Nanobody design against a Chromatiales pentapeptide repeat-containing protein

Target sequence: MPNEDQLIQFLYHGDFENFNKALEQMASRSIRGANLCGLDLRQLDAAGLDMRDCHLRRSDLRGLDLSTALLDGASIGGAKISGTLFPKNLGAEEINLSLVHGTRLRTIED

Starting nanobody (both chains are numbered sequentially): DVQLQASGGGSVQAGGSLRLSCVASQNISSFRLLGWYRQVPGSQRERVALIVRDITKYAGSVEGRFTISRDNAKNSIYLQMNNLKPEDSAVYYCRAEGDEGYWGQGTQVTVSS

Predicted complex (target, then binder):
């Protein structure tokens, strides 16, 4: 999985241009389980991105369109979320619980 | 496994229209993500349009001109391309992603000025 590790390294270095290019070449649009704590992710293109189980504590998510991202199991304790658009299958109470207490997000399934 | 067959490409004058089709070998309602990508020789493949949970997303360069759609009964994904420009010339690939991602064979679109 060397390409997945390289993909995450682009995020650590704030290199969103190369992250976006590399992501389009991957077998799936996934960073599942990545440790992204404290990162400024405002330039992330999250369309269709699998972010399940990601660690997003104290990250900057302001203005992100996460409406088509998968977020099951992710944690956002202390993240900045002003203007963040979350998936419709994620309730406000669940988001607040994760934001305040660092619990893992659980979606509402239809 | 899953086969995706893309068709509908061709040559067209600038300002013209084409409709691409992609037929899947299994039920497309089972895929989380359906999309169209394109690639010019020597460049990386770029995303053109996606459908995720009935939400559509477009690259800025094609928004307002291209429309992605699907017909679950025909296991087909479509890309309606209007007001085509020479810079839209590329090989177009369809994509379906569930647990794993699958690519169609490309179909060439050539837009002449």

All structures and binding effects described here are computed, not measured.

1. The first round applies R32E/I55F to the starting design. Binder Arg32 in CDR1 hydrogen-bonds to the target's Gly48 backbone and rests on Leu70, while Ile55 in CDR2 lies against target Thr68. The predicted annotation for R32E/I55F is strongly affinity-reducing, so the starting design remains the baseline. No reliable binding pose emerges. Glutamate may be repelled by target Asp50, but the two replacements cannot be judged separately.

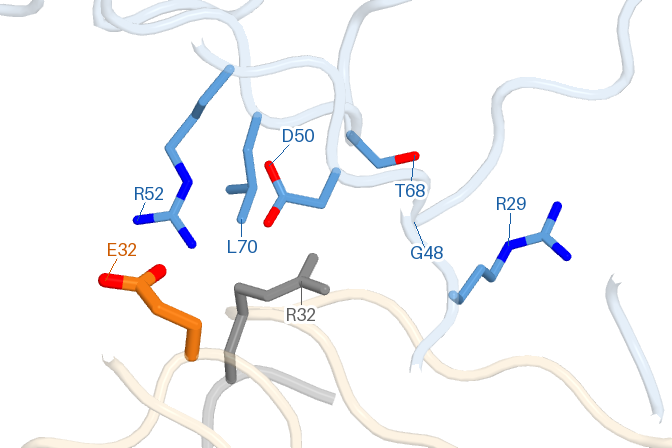
R32E near target Gly48, Asp50 and Leu70, with the old side chain gray, the new one orange and target residues blue. Here and below, any dashes link polar atoms that lie close in one sampled model; a bond that most other predictions lack is treated as absent in the text.

2. L33F/E97V replaces a CDR1 leucine touching target Gly48 and a CDR3 glutamate that touches target Ser28 and hydrogen-bonds to the Arg29 backbone. It seems from the model that L33F/E97V favors binding, and it becomes the baseline. Phe33 reaches both Arg29 and Gly48, while Val97 keeps only the Ser28 contact. Binder Arg32 gains a bond to the Ser28 backbone, and binder Arg95 trades its Ala27 backbone bond for one to Met26 and a salt bridge with Glu24. Broader packing may help, though neither replacement is isolated.

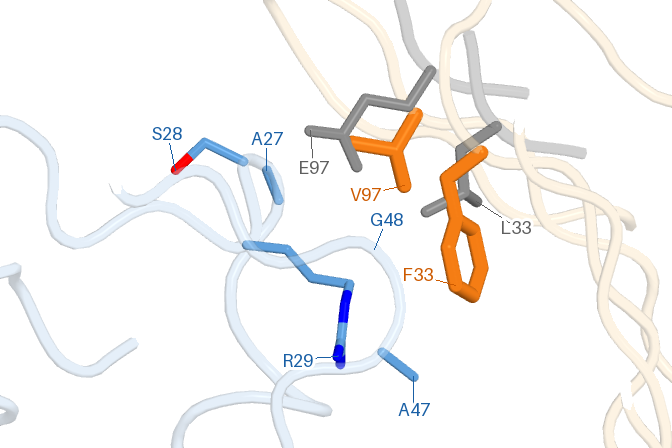
L33F/E97V beside target Ser28, Arg29 and Gly48.

3. R95S/G101R alters CDR3. Arg95 forms a salt bridge with target Glu24, bonds to the Glu24 and Met26 backbones and lies against Arg29, while Gly101 makes a backbone hydrogen bond with target Ala27. Following R95S/G101R, the target is expected to be bound worse than by the baseline, which stands. Ser95 has no lasting contact, and Val97 leaves Ser28. Arg101 keeps the Ala27 bond and pairs with Glu24, so relocating the charge apparently does not replace everything Arg95 provides.

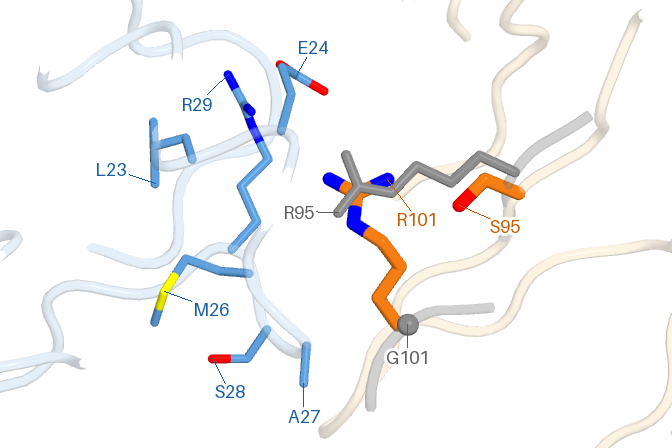
R95S/G101R near target Glu24, Met26, Ala27 and Arg29.

4. V52H changes a CDR2 valine that sits against target Thr68. The bottom line on V52H is poorer predicted binding, and it is dropped. His52 still touches Thr68 and binder Phe33 gains target Ala47, but the binder loses the Arg32 bond to Ser28, the Arg53 bond to Ser67 and the Val97 contact with Ser28. The larger, more polar ring may shift the surrounding loops.

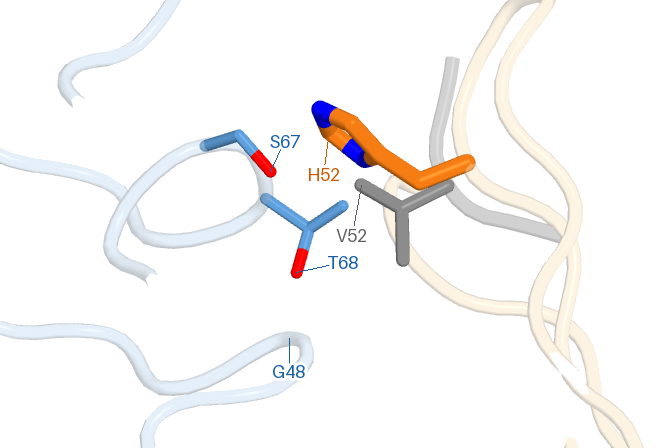
V52H beside target Ser67 and Thr68.

5. F33Y/I55V adds a hydroxyl to the ring lying on target Arg29 and Gly48, and shortens the isoleucine touching target Ser67 and Thr68. The modeled complex suggests that F33Y/I55V leaves binding about the same, and the baseline is kept. Tyr33 retains the ring's contacts, Val55 touches only Thr68, and binder Arg32 loses its Ser28 bond. These conservative replacements appear to preserve the packing that matters.

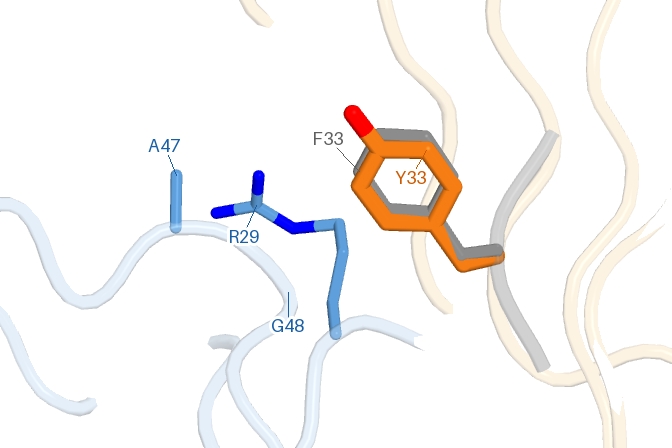
F33Y beside target Arg29, Ala47 and Gly48.

6. R53S/G101A replaces a CDR2 arginine that bonds to the target's Ser67 backbone and the glycine that bonds to target Ala27. The computed annotation for R53S/G101A is strongly affinity-reducing, and the pair is discarded. The model cannot place the binder with confidence. Serine is probably too short to make the arginine's bond, but the share due to alanine is unknown.

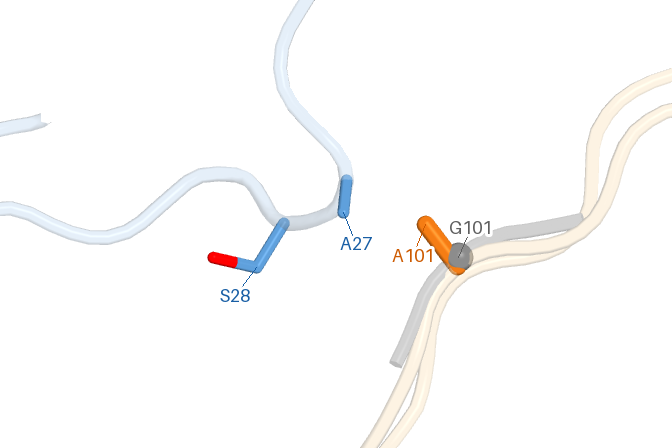
G101A near target Ala27 and Ser28.

7. R32G removes a side chain that, in the baseline, bonds to the backbones of target Ser28, Arg29 and Gly48 and rests on Leu70. In the prediction, R32G seems unfavorable to binding and is not kept. Gly32 makes no persistent contact, and binder Val97 loses Ser28. Position 32 probably needs a side chain large enough to cover this patch.

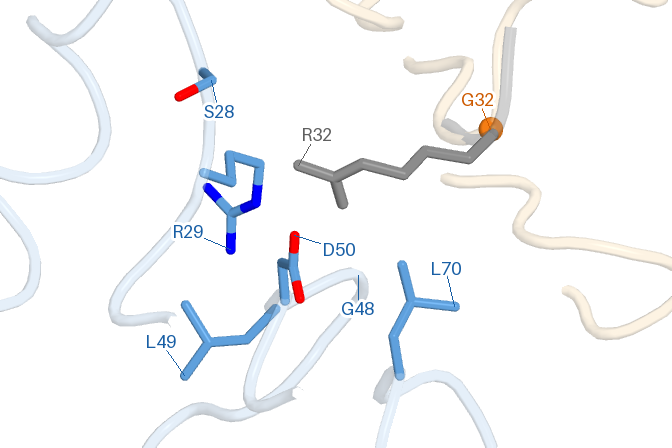
R32G near target Ser28, Arg29, Gly48 and Leu70.

8. F33M/V52Y replaces the ring on target Arg29 and Gly48 and the valine on target Thr68. Following F33M/V52Y, binding is predicted to be weaker, so the baseline stays. Met33 touches only Gly48, while Tyr52 extends from Thr68 to Leu70. In the binder framework, Arg47 gains target Ala47 and Trp103 gains Glu24, but Tyr37 loses Glu24 altogether. Arg32 also loses its Ser28 bond. These scattered changes suggest a less favorable seating, which either replacement could cause.

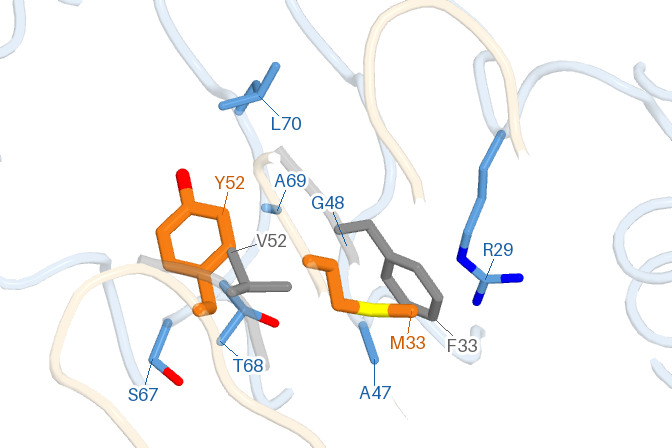
F33M/V52Y near target Arg29, Gly48, Thr68 and Leu70.

9. R32L/D99S replaces the arginine spanning target Ser28, Arg29, Gly48 and Leu70, along with a CDR3 aspartate that only grazes Ser28. The computed bottom line on R32L/D99S is poorer binding, and it is set aside. Leu32 retains just Leu70, Ser99 has no stable contact, and binder Arg53 loses its Ser67 bond. Leucine may cover too little surface to make up for the arginine's hydrogen bonds.

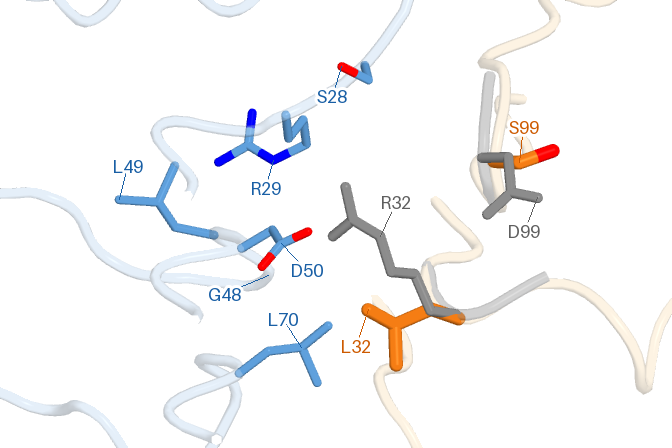
R32L/D99S near target Ser28, Gly48 and Leu70.

10. V52A/G101N trims the valine on target Thr68 and gives a polar side chain to the glycine bonded to target Ala27. The modeling suggests that V52A/G101N greatly loosens binding, and the baseline is unchanged. No dependable pose is found, so there are no contacts to explain the result or to say which replacement matters more.

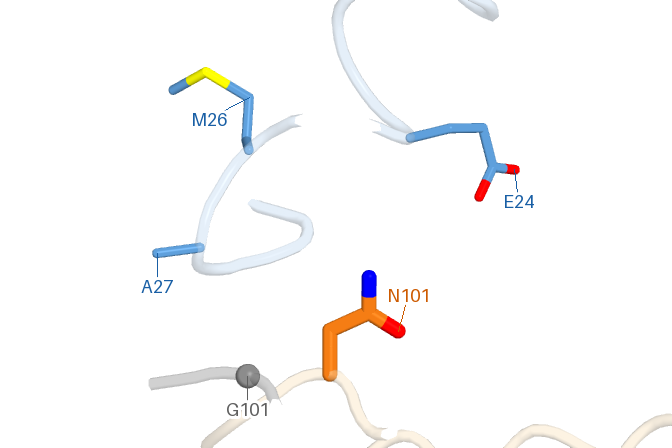
G101N near target Glu24, Met26 and Ala27.

11. R32Q/D99E returns to the arginine that bonds to the target backbone around Arg29 and Gly48, and to the aspartate at the edge of target Ser28. The predicted annotation for R32Q/D99E is affinity-reducing, and it is not carried forward. Gln32 touches only Leu70, Glu99 finds no steady partner, and binder Val97 loses Ser28. Glutamine can donate hydrogen bonds, but it may lack the reach to replace those of arginine.

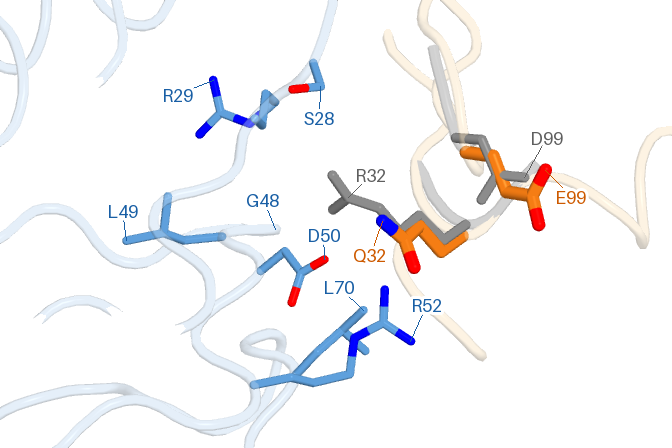
R32Q/D99E near target Ser28, Arg29, Gly48 and Leu70.

12. G98N changes a CDR3 glycine with no consistent target contact. It seems from the calculation that G98N is about neutral for binding, and the baseline is retained. Asn98 does not engage the target either, which probably explains why it makes so little difference.

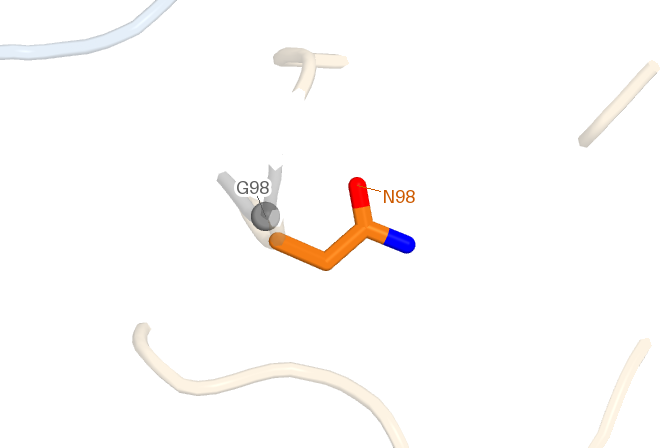
G98N, with no target residue close enough to be drawn.

13. R32W puts an indole ring in place of the arginine that bonds to the backbones of target Ser28, Arg29 and Gly48 and touches Leu70. Following R32W, the target is predicted to be bound better, and this becomes the baseline. Trp32 lies across target Gly48, Leu49, Asp50 and Leu70, and binder Tyr37 gains a hydrogen bond to Arg29. Broad, flat packing apparently outweighs the lost backbone bonds, which the smaller leucine does not seem to achieve.

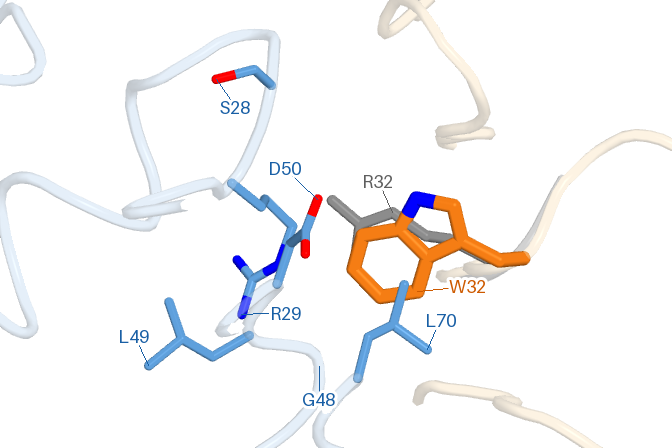
R32W beside target Gly48, Leu49, Asp50 and Leu70.

14. W32Y puts a smaller aromatic in place of the tryptophan covering target Gly48, Leu49, Asp50 and Leu70. The bottom line on W32Y is poorer modeled binding, so Trp32 stays. Tyr32 reaches only Leu70. Binder Tyr37 loses its Arg29 bond, binder Leu50 leaves target Ala47, and Val97 leaves Ser28. The breadth of the indole seems to matter more than aromatic character alone.

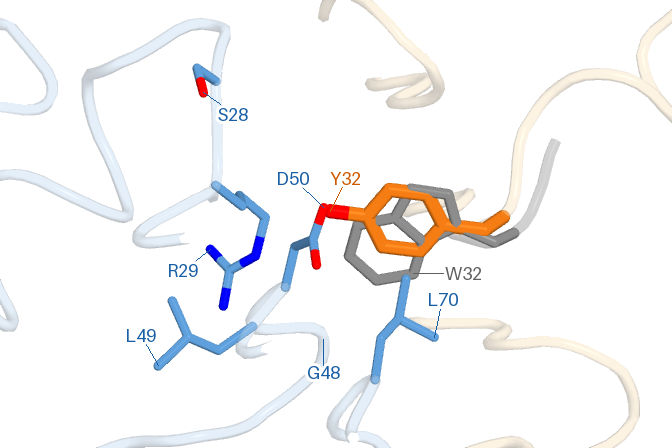
W32Y beside target Gly48, Asp50 and Leu70.

15. V97I/G101F enlarges two CDR3 residues, the valine on target Ser28 and the glycine that now only brushes target Ala27. The modeled complex suggests that V97I/G101F tightens binding, and it becomes the baseline. Ile97 moves onto Arg29, Phe101 covers Ala27 and Ser28, and framework Gln44 gains a bond to the target's Lys21 backbone. Trp32 loses Leu49, and Arg95 loses its Glu24 salt bridge. Added nonpolar contact along this target loop probably outweighs those losses.

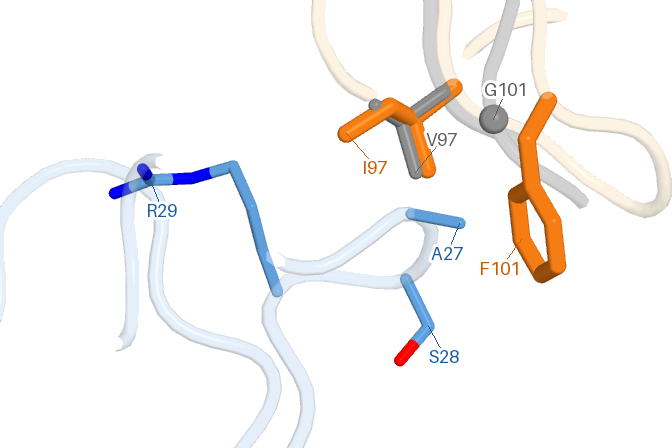
V97I/G101F beside target Ala27, Ser28 and Arg29.

16. W32R/F33Y changes the neighboring CDR1 rings, Trp32 on target Gly48, Asp50 and Leu70, and Phe33 on target Arg29 and Gly48. The predicted annotation for W32R/F33Y is strongly affinity-reducing, and it is dropped. Arg32 bonds to the Gly48 backbone and touches Leu70, but sits near the like-charged target Arg52. Binder Gln44 loses its Lys21 bond, and binder Arg47 and Leu50 lose their packing on Glu24 and Ala47, respectively. Tyr33 keeps its contacts and is tolerated in round 5, so losing tryptophan is the likelier cause.

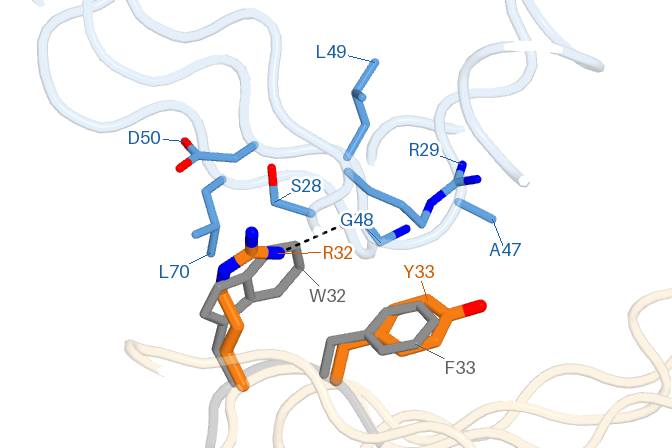
W32R/F33Y near target Arg29, Gly48, Asp50 and Leu70.

17. V52H is tried on the current baseline, where the valine still lies against target Thr68. In the model, V52H seems highly unfavorable to binding, and the valine is kept. His52 touches Thr68 and binder Arg95 regains its Glu24 salt bridge, but Gln44 loses its Lys21 bond and Arg53 its Ser67 bond. That last bond also disappears in round 4, suggesting that histidine disturbs its CDR2 neighbor.

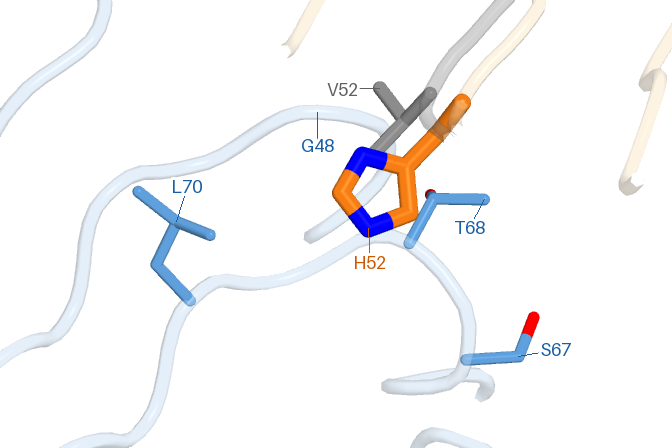
V52H near target Ser67, Thr68 and Leu70.

18. F101L replaces the ring covering target Ala27 and Ser28 with a branched aliphatic side chain. Following F101L, binding is expected to be weaker than for the baseline, which stands. Leu101 touches the same residues, and the backbone of binder Arg45 gains a bond to target Gln25, while Gln44 loses its Lys21 bond. A flat ring may fit better, though the contacts do not clearly explain the difference.

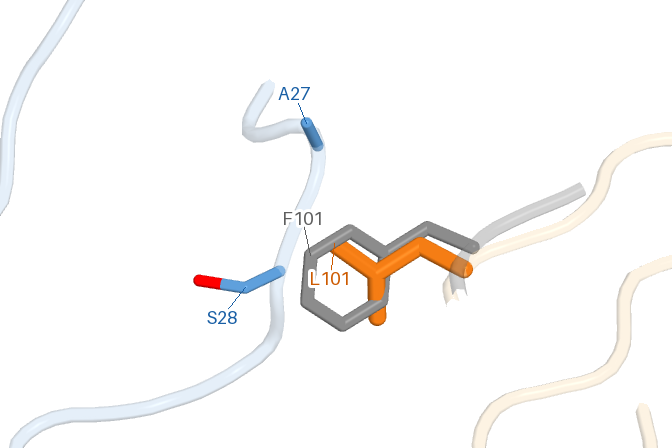
F101L beside target Ala27 and Ser28.

The best design overall comes from round 15 and carries R32W/L33F/E97I/G101F relative to the start. It is predicted to bind far better than the starting nanobody, with moderate confidence in the modeled interface.

Final sequence: DVQLQASGGGSVQAGGSLRLSCVASQNISSFWFLGWYRQVPGSQRERVALIVRDITKYAGSVEGRFTISRDNAKNSIYLQMNNLKPEDSAVYYCRAIGDEFYWGQGTQVTVSS

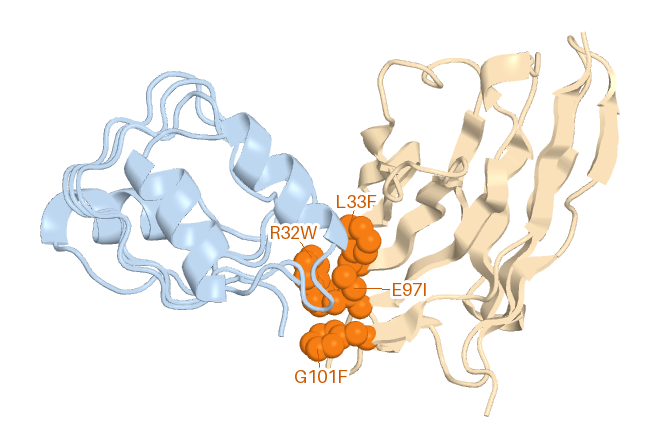
The final complex, with the target pale blue, the binder pale orange and side chains that differ from the start as orange spheres.

Against this target, the predictions favor broad nonpolar side chains laid over its loops. The clearest case is tryptophan at binder position 32, covering target Gly48, Asp50 and Leu70. Position 33 suits an aromatic ring on target Arg29 and Gly48. In CDR3, isoleucine at 97 and phenylalanine at 101 cover target Ala27 to Arg29, although their benefit is seen only as a pair. Around target Thr68, the favored design keeps the aliphatic Leu50, Val52 and Ile55 of CDR2.

Polar contacts surround this packing. Binder Arg53 bonds to the backbones of target Ser67 and Ala69, and Arg95 to those of Met26 and Ala27. Both are replaced only in pairs, each time with weaker predicted binding. Binder Tyr37 bonds to target Glu24 and Gln44 to Lys21 and Gln25, while Arg47 forms salt bridges with Glu24 and Asp45, and Lys57 with Asp65. These last four positions are never varied, so their importance is untested.

The predictions argue against smaller or charged side chains at binder position 32, histidine at 52 and leucine in place of Phe101. They also disfavor the pairs that put alanine or tyrosine at 52, or alanine, asparagine or arginine at 101. Positions 98 and 99 make little or no contact and show no predicted gain from the replacements tried.